# Mutating a minibinder against an HTH arsR-type domain-containing protein

Target sequence: MNNSKFQIPNETDIARSVEIFKAFGDQTRYKILSLLFCQTLSVNEIAQEIGISQSAISHQLKILRQSRLVKGTRDGQKIKYSLADEHIITIFEQVKEHIAEN

Starting minibinder sequence: DESAFQELLDQVIDELAEFMDALDDGTMSEADLDKYIDDFVDQVGDPEDAEKLRKKAKKFIDEMFAYEKEQEKQD

Co-folded model of the target and the binder:
Amino acid sequence: MNNSKFQIPNETDIARSVEIFKAFGDQTRYKILSLLFCQTLSVNEIAQEIGISQSAISHQLKILRQSRLVKGTRDGQKIKYSLADEHIITIFEQVKEHIAEN
Amino acid sequence: DESAFQELLDQVIDELAEFMDALDDGTMSEADLDKYIDDFVDQVGDPEDAEKLRKKAKKFIDEMFAYEKEQEKQD
Repeated sequence: MNNSKFQIPNETDIARSVEIFKAFGDQTRYKILSLLFCQTLSVNEIAQEIGISQSAISHQLKILRQSRLVKGTRDGQKIKYSLADEHIITIFEQVKEHIAEN
Repeated sequence: DESAFQELLDQVIDELAEFMDALDDGTMSEADLDKYIDDFVDQVGDPEDAEKLRKKAKKFIDEMFAYEKEQEKQD
């Protein structure tokens, strides 16, 4: 936000922010986000890479989509998924840097 | 030929996933979902492939509902 003073966000912003962190806080969803870091993949391709069913991946992608962490783009008769925007990439990079620190 | 069937299945799965979003916001019903599956399966020329596709589509939907129910317990 454009406020230079730190404040507790309004309840709507808190809820939306918590949903994003919950979406990141699942091992399967984190693997999906990692695969989409530099590429665009279909449900079938993601399922093959992670080694779980298409339904499980579709469910996880729905959560990620609703949290605006990924987006689906129709490519012919298939939907290809990618990270929603560069902010998600930055979050990944910060987490990686944090866990690598001693 | 198996590749062609997989392409049809991928298309159906993509449409069903979008349909699940429409169910959540109330713009479509489970009856609409059943009709969509019936209409899509009716376009499949080989009866064995059509039956196989229907079973896989139904299984996908059942699994999606089960996952959503499990997710609600965690949230």

All structures and binding effects described here came from computation, not from experiment.

## E18L/Y67L

E18L/Y67L — predicted call: far better. On the binder's first helix, E18 had formed a salt bridge with target R74 and rested on I79; leucine kept I79 and packed against R65 as well. On the third helix, Y67 had covered target S55, A56 and H59, whereas leucine touched only H59. Binder A17 and D24 also gained hydrogen bonds to target R65 and Q66, respectively. The leucines may have let the helices seat better, though neither could be credited alone. This design became the parent sequence.

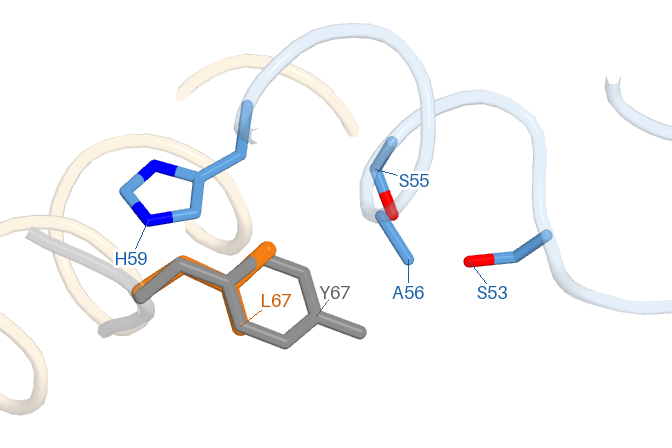
Y67L beside target S53, S55, A56 and H59, with the old side chain in gray, the new one in orange and target residues in blue. Throughout, dashed lines are the polar contacts of just the one model drawn; the text goes by what most predictions agree on, which may be fewer bonds.

## E68A

Against the target, the E68A variant was predicted to perform on par with the parent sequence. Alanine on the third helix gave up a salt bridge with target K62 and only grazed H59, while binder Q71 gained a hydrogen bond to H59. Either the bridge was worth little or the new bond offset its loss. The mutation was not kept.

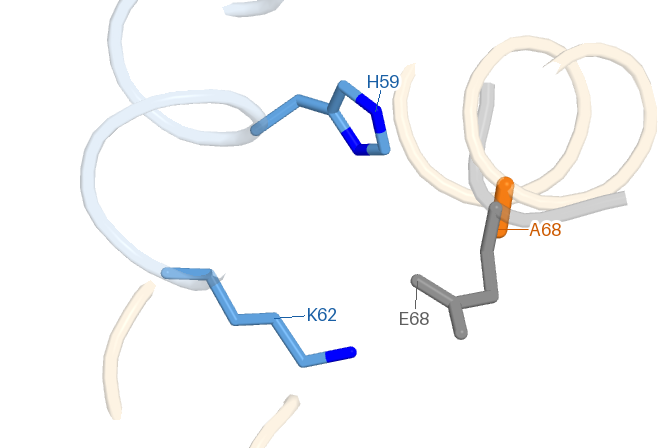
E68A near target H59 and K62.

## E68D

Applied to the parent sequence, E68D was predicted to favor binding. Aspartate retained the salt bridge with target K62 and added two hydrogen bonds to H59, one involving backbone. Being one carbon shorter, it apparently held its charge where it could serve both residues. Elsewhere, binder D10 switched its hydrogen bond from target Q54 to N44, binder D21 gained one to target Q66, and binder M20 eased away from target K62. E68D was carried forward.

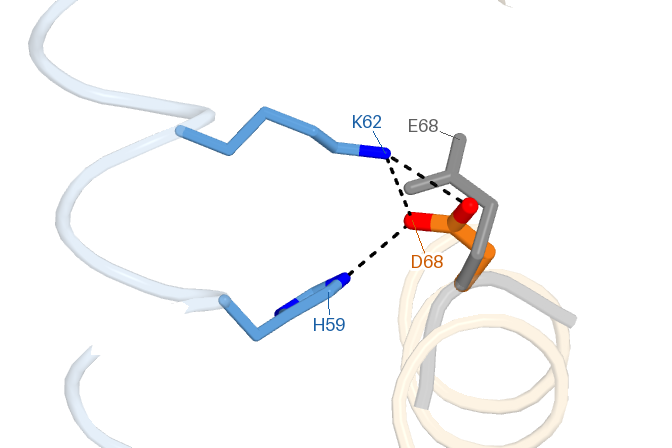
E68D with target H59 and K62.

## M64V

The M64V form of the binder gripped the target far less tightly in the prediction. Methionine had reached from the third helix to target S58 and H59, but valine packed only on S55. Binder F60 and L67 picked up packing, while the D21 bond to target Q66 and the D68 backbone bond to target H59 disappeared. A short, branched side chain probably could not span the gap, so M64 stayed.

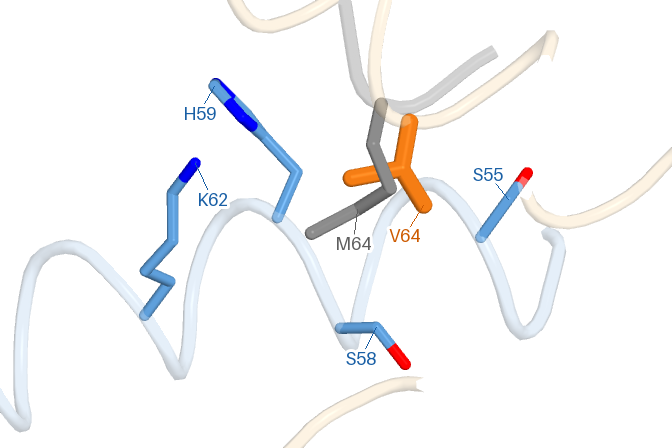
M64V among target S55, S58, H59 and K62.

## D10E/E15A

D10E/E15A — predicted call: worse. On the first helix, the longer E10 kept the hydrogen bond to target N44 and added packing and a salt bridge with K78. A15 lost the bridge to target R74 and made no lasting contact. That loss may have outweighed the gain, although the two mutations were not separated. Neither was kept.

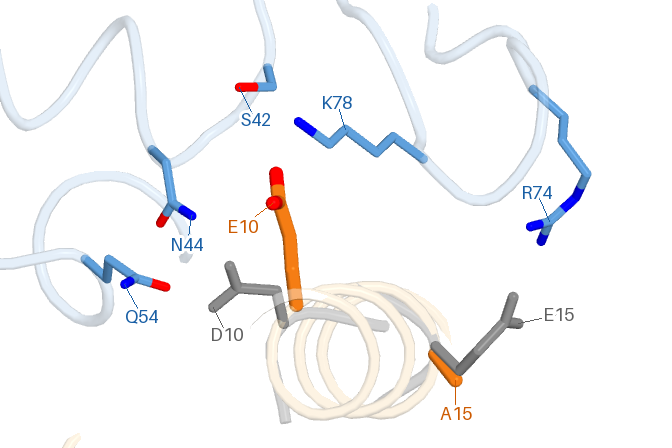
D10E/E15A with target S42, N44, Q54, R74 and K78.

## Q11Y

Against the target, the Q11Y variant was predicted to outperform the parent sequence. Glutamine on the first helix had only brushed Q77, in a target loop, whereas tyrosine packed against it. A broad aromatic ring can lie along a glutamine side chain and bury surface without needing a charged partner, which likely explained the gain. Q11Y joined the parent sequence.

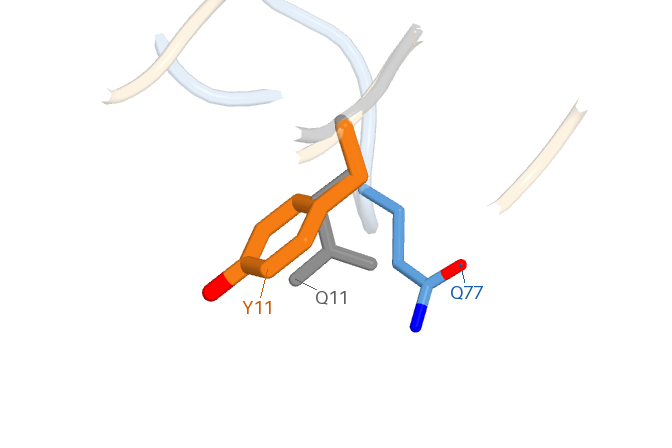
Q11Y next to target Q77.

## L9F/Q71Y

Applied to the parent sequence, L9F/Q71Y disfavored binding in the model. F9, on the first helix, just reached target Q54, where leucine had made no regular contact. Near the end of the third helix, Y71 extended glutamine's packing on target I63 to K22 and H59. Binder D10 also gained a hydrogen bond to target Q54, and binder D75 a salt bridge with target K22. These added contacts did not explain the decline, and the pair was dropped.

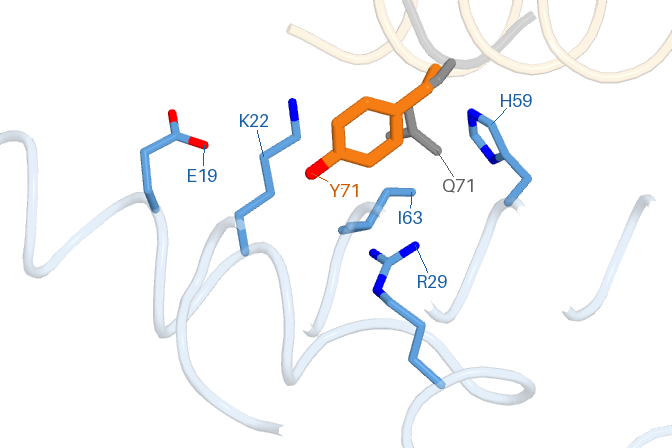
Q71Y with target E19, K22, R29, H59 and I63.

## F40Y

The F40Y form of the binder was expected to grip the target about as tightly as the parent sequence. Neither ring at this second-helix position engaged the target, so the added hydroxyl had no evident partner there. F40 was retained.

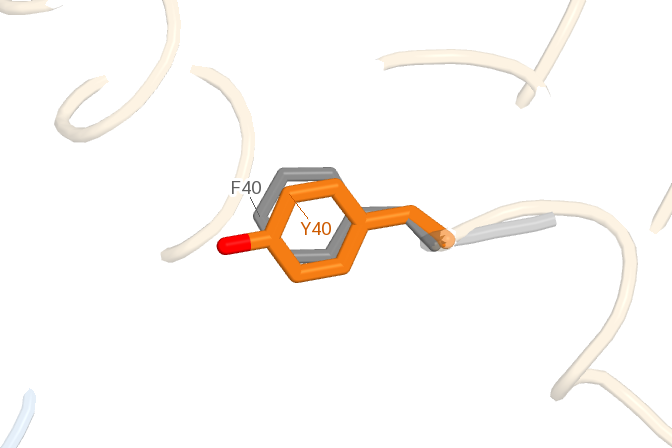
F40Y, with no target residue close enough to be drawn.

## Y11Q/L18K

Y11Q/L18K — predicted call: far worse. The restored glutamine packed on target Q77 and hydrogen-bonded to it. K18 still touched target I79, but lost the packing on R65 and put a positive charge beside R74. Some contacts appeared elsewhere, while binder D10, A17 and D21 lost their hydrogen bonds to target N44, R65 and Q66, respectively. Undoing Q11Y presumably cost something, and charge repulsion probably added to it. The design was set aside.

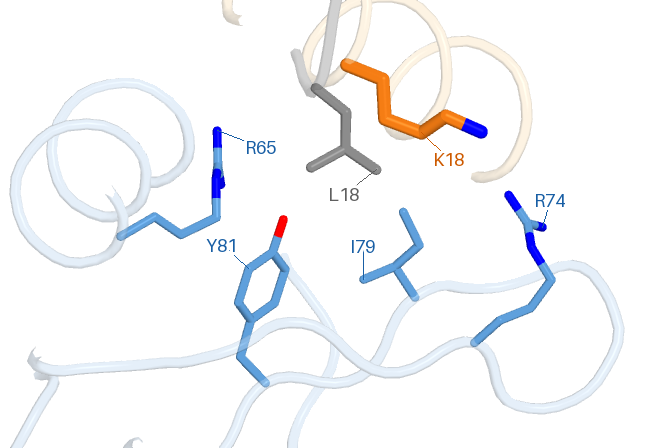
L18K amid target R65, R74, I79 and Y81.

## M28I/D68S

Against the target, the M28I/D68S variant was predicted to perform far worse than the parent sequence. Position 28, in a binder loop, stayed clear of the target with either residue. S68 offered only a hydrogen bond to target K62, replacing aspartate's salt bridge and its bonds to H59. Binder D21 also lost its bond to target Q66. Position 68 showed the clearest damage, but this design alone could not apportion the blame. Both mutations were discarded.

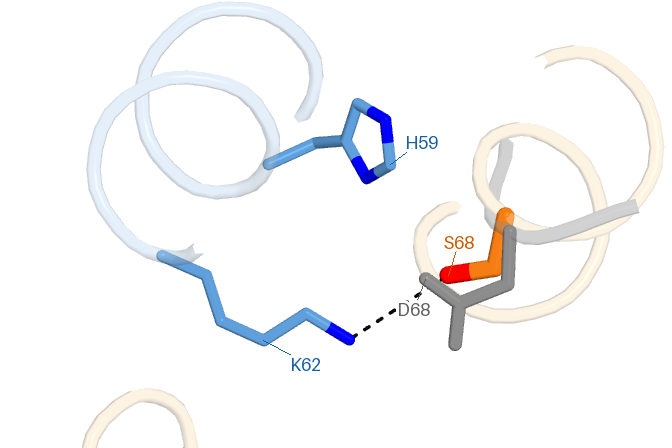
D68S alongside target H59 and K62.

## A17M

Applied to the parent sequence, A17M strongly disfavored predicted binding. Alanine on the first helix had made a backbone hydrogen bond to target R65. Methionine packed on target S58 instead, and binder L18 and D21 lost their contacts with target R65 and Q66, respectively. The larger side chain seemed to act as a wedge where the two proteins needed to lie close. A17 stayed.

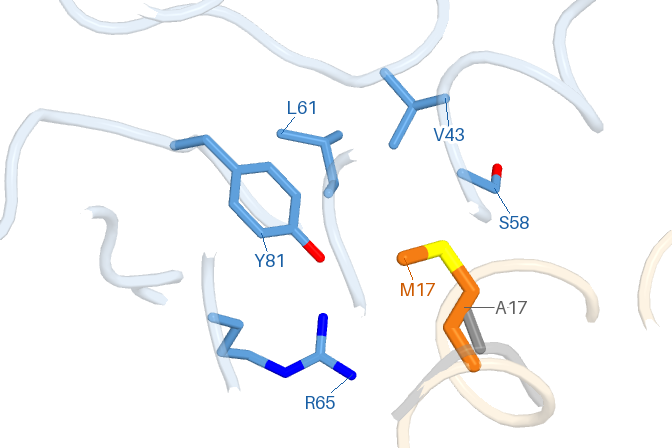
A17M facing target V43, S58, L61, R65 and Y81.

## D68S

The D68S form of the binder gripped the target less tightly in the model. Serine again hydrogen-bonded to target K62, without the salt bridge or the bonds to H59, so a hydroxyl appeared to be an incomplete substitute for the carboxylate. The decline was smaller than with M28I/D68S, suggesting that M28I had carried its own cost, perhaps through the binder's fold. D68 was retained.

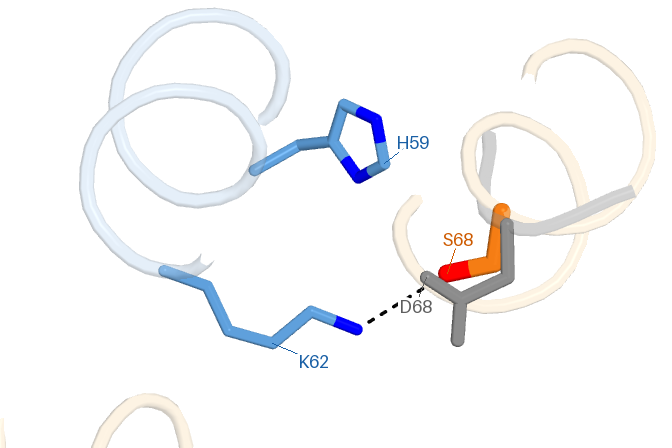
The single mutation D68S near target H59 and K62.

## S29T

S29T — predicted call: no real difference. This binder loop position had no steady contact with the target as serine or threonine, and the extra methyl group seemed to be tolerated. The parent sequence was unchanged.

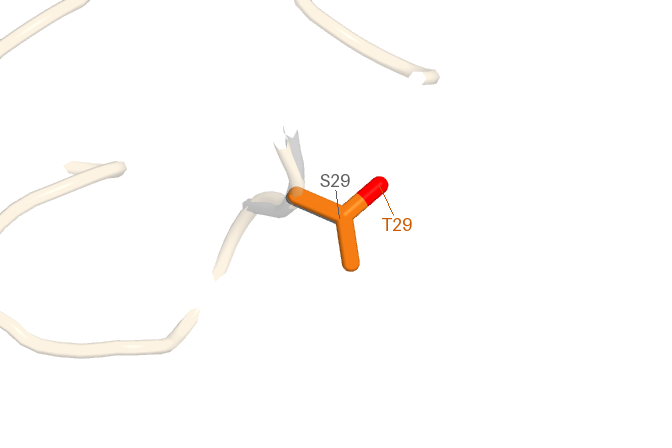
S29T, with no target residue near enough to appear.

## D68T

Against the target, the D68T variant was computed to perform worse than the parent sequence. Threonine only skimmed target H59 and K62, making none of aspartate's polar bonds. New packing between binder M64 and target K62 evidently did not compensate. Like serine, threonine lacked the charge to pair with the lysine, and it was not adopted.

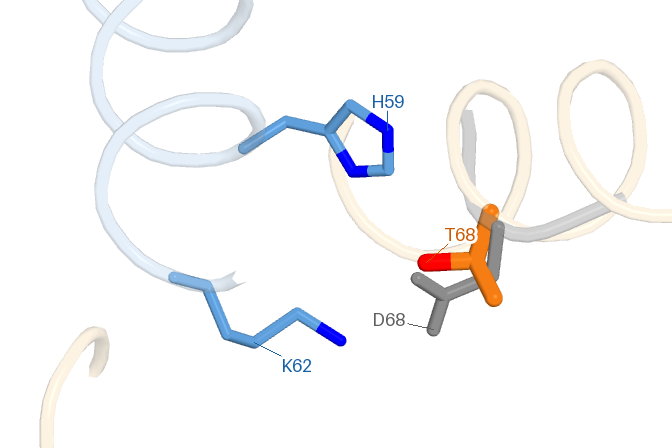
D68T beside target H59 and K62.

## D68L/Q71D

Applied to the parent sequence, D68L/Q71D was predicted to disfavor binding sharply. L68 packed on target H59 but could make neither a side-chain hydrogen bond nor a salt bridge. D71 hydrogen-bonded to H59 while giving up the packing on target I63, and binder D21 lost its bond to target Q66. Moving the acid one helical turn along apparently did not reproduce its role at 68, though either mutation may have contributed. Neither was carried forward.

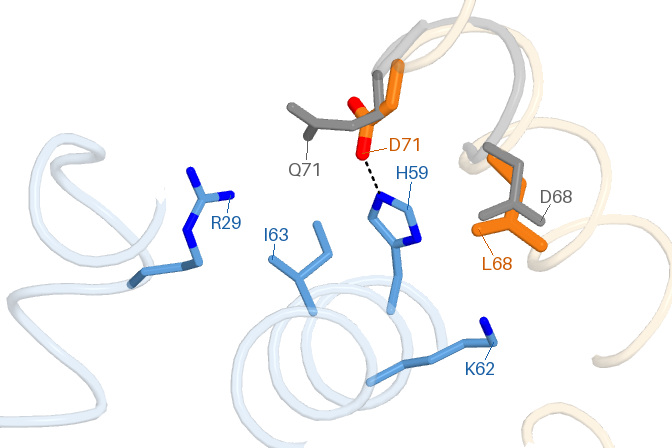
D68L/Q71D with target R29, H59, K62 and I63.

## L67V

The L67V form of the binder was predicted to grip the target far less tightly. Leucine had packed on target H59, but the valine variant gave no reliable bound arrangement, so its contacts could not be read. Valine's shorter reach and lower preference for helices were possible causes. L67 stayed.

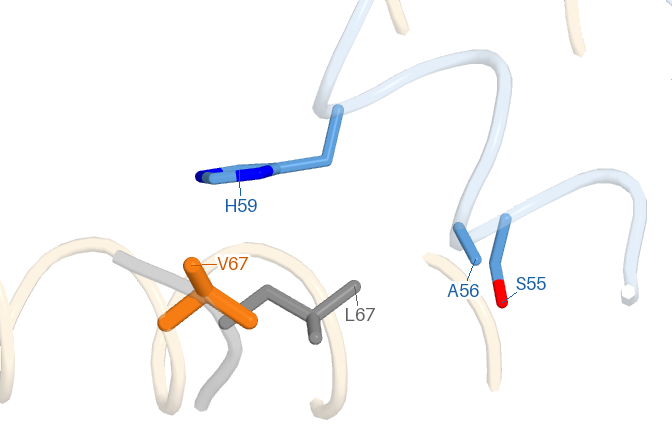
L67V with target S55, A56 and H59.

## M64Q

M64Q — predicted call: about the same. Glutamine kept the packing on target H59 and exchanged the contact with S58 for hydrogen bonds to the backbone and side chain of S55. Taken with M64V, this suggested that the position needed length and flexibility more than hydrophobicity. With no clear gain, M64 remained.

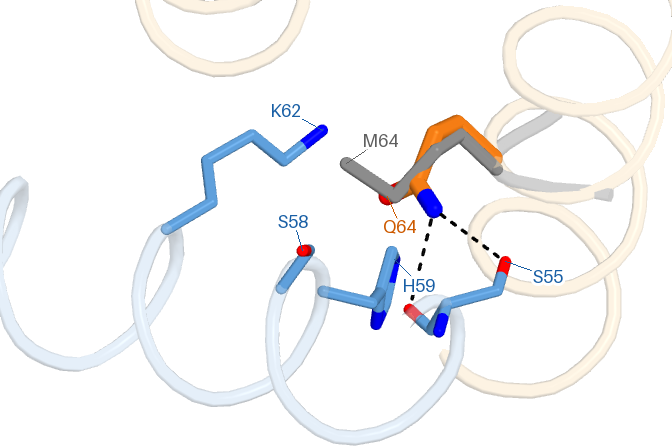
M64Q among target S55, S58, H59 and K62.

## D10N/I13V

Against the target, the D10N/I13V variant matched the parent sequence in the prediction. N10 lost aspartate's hydrogen bond to target N44 and lay only loosely against N44 and Q54. Position 13 was marginally in touch with target Q54 before and after. This part of the first helix seemed forgiving of conservative changes, and the pair was not kept.

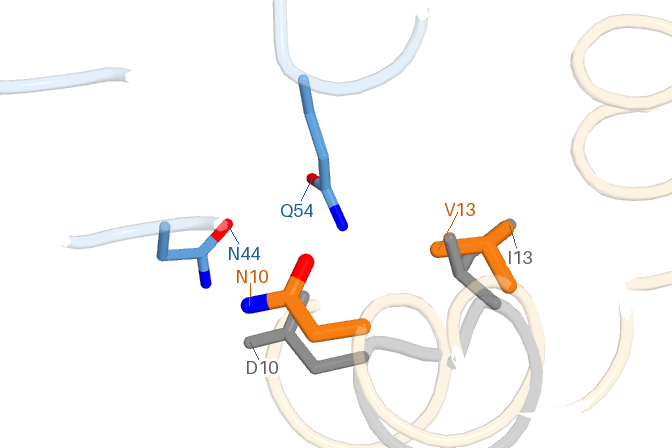
D10N/I13V near target N44 and Q54.

## M20K

Applied to the parent sequence, M20K heavily disfavored computed binding. Methionine on the first helix had made only light contact with target K62, and lysine brought a like charge close to it. Despite some new packing elsewhere, binder A17 and L18 lost their contacts with target R65, and binder D21 its bond to target Q66. Repulsion probably displaced this stretch of helix, and the mutation was rejected.

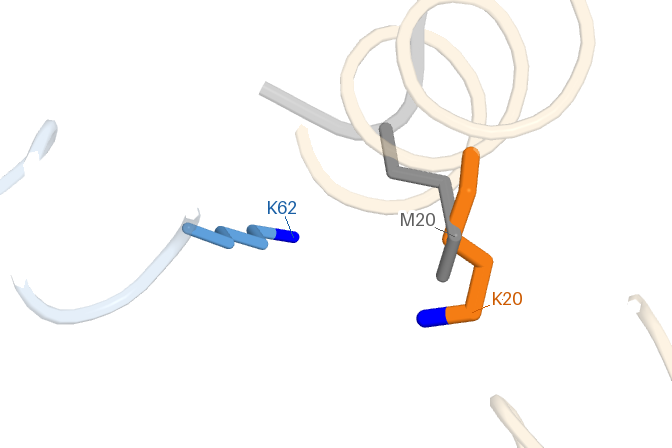
M20K next to target K62.

## The resulting binder

The best design overall carried Q11Y/E18L/Y67L/E68D. It was predicted to bind far better than the starting sequence, with a confidently modelled interface.

Final sequence: DESAFQELLDYVIDELALFMDALDDGTMSEADLDKYIDDFVDQVGDPEDAEKLRKKAKKFIDEMFALDKEQEKQD

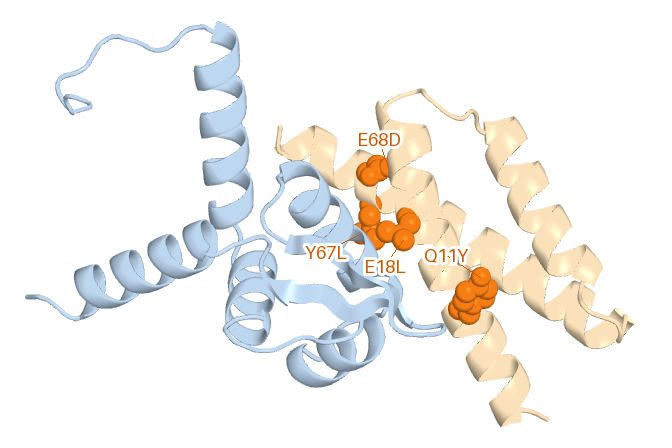
The whole final complex, with the target in pale blue, the binder in pale orange and side chains that differ from the start as orange spheres.

## What this target wants from a binder

The predictions favored two helices presenting acids to the target's basic residues, with snug packing between them. On the binder's first helix, E15 paired with target R74, D21 with R65 and D24 with K62. Binder D21 and D24 also hydrogen-bonded to target Q66, and binder D14 to the backbone of target I79, although these three acids were never varied. The preferred packing residues were tyrosine at 11, against target Q77, and leucine at 18, against target R65 and I79, the latter supported only by paired mutations. Small alanine was favored at 17.

On the third helix, the predictions favored aspartate at 68, linking target H59 and K62, a long flexible methionine or glutamine at 64, and leucine at 67 against H59. Binder F60 and E63, both untested, covered target S55, and binder Q71 rested on target I63.

The predictions argued against positive charge at binder positions 18 and 20, bulk at 17, valine at 64 or 67, and replacing the aspartate at 68. Conservative changes at 10 and 13 together, or at 29 or 40, made little difference, and extra contacts alone did not guarantee better predicted binding.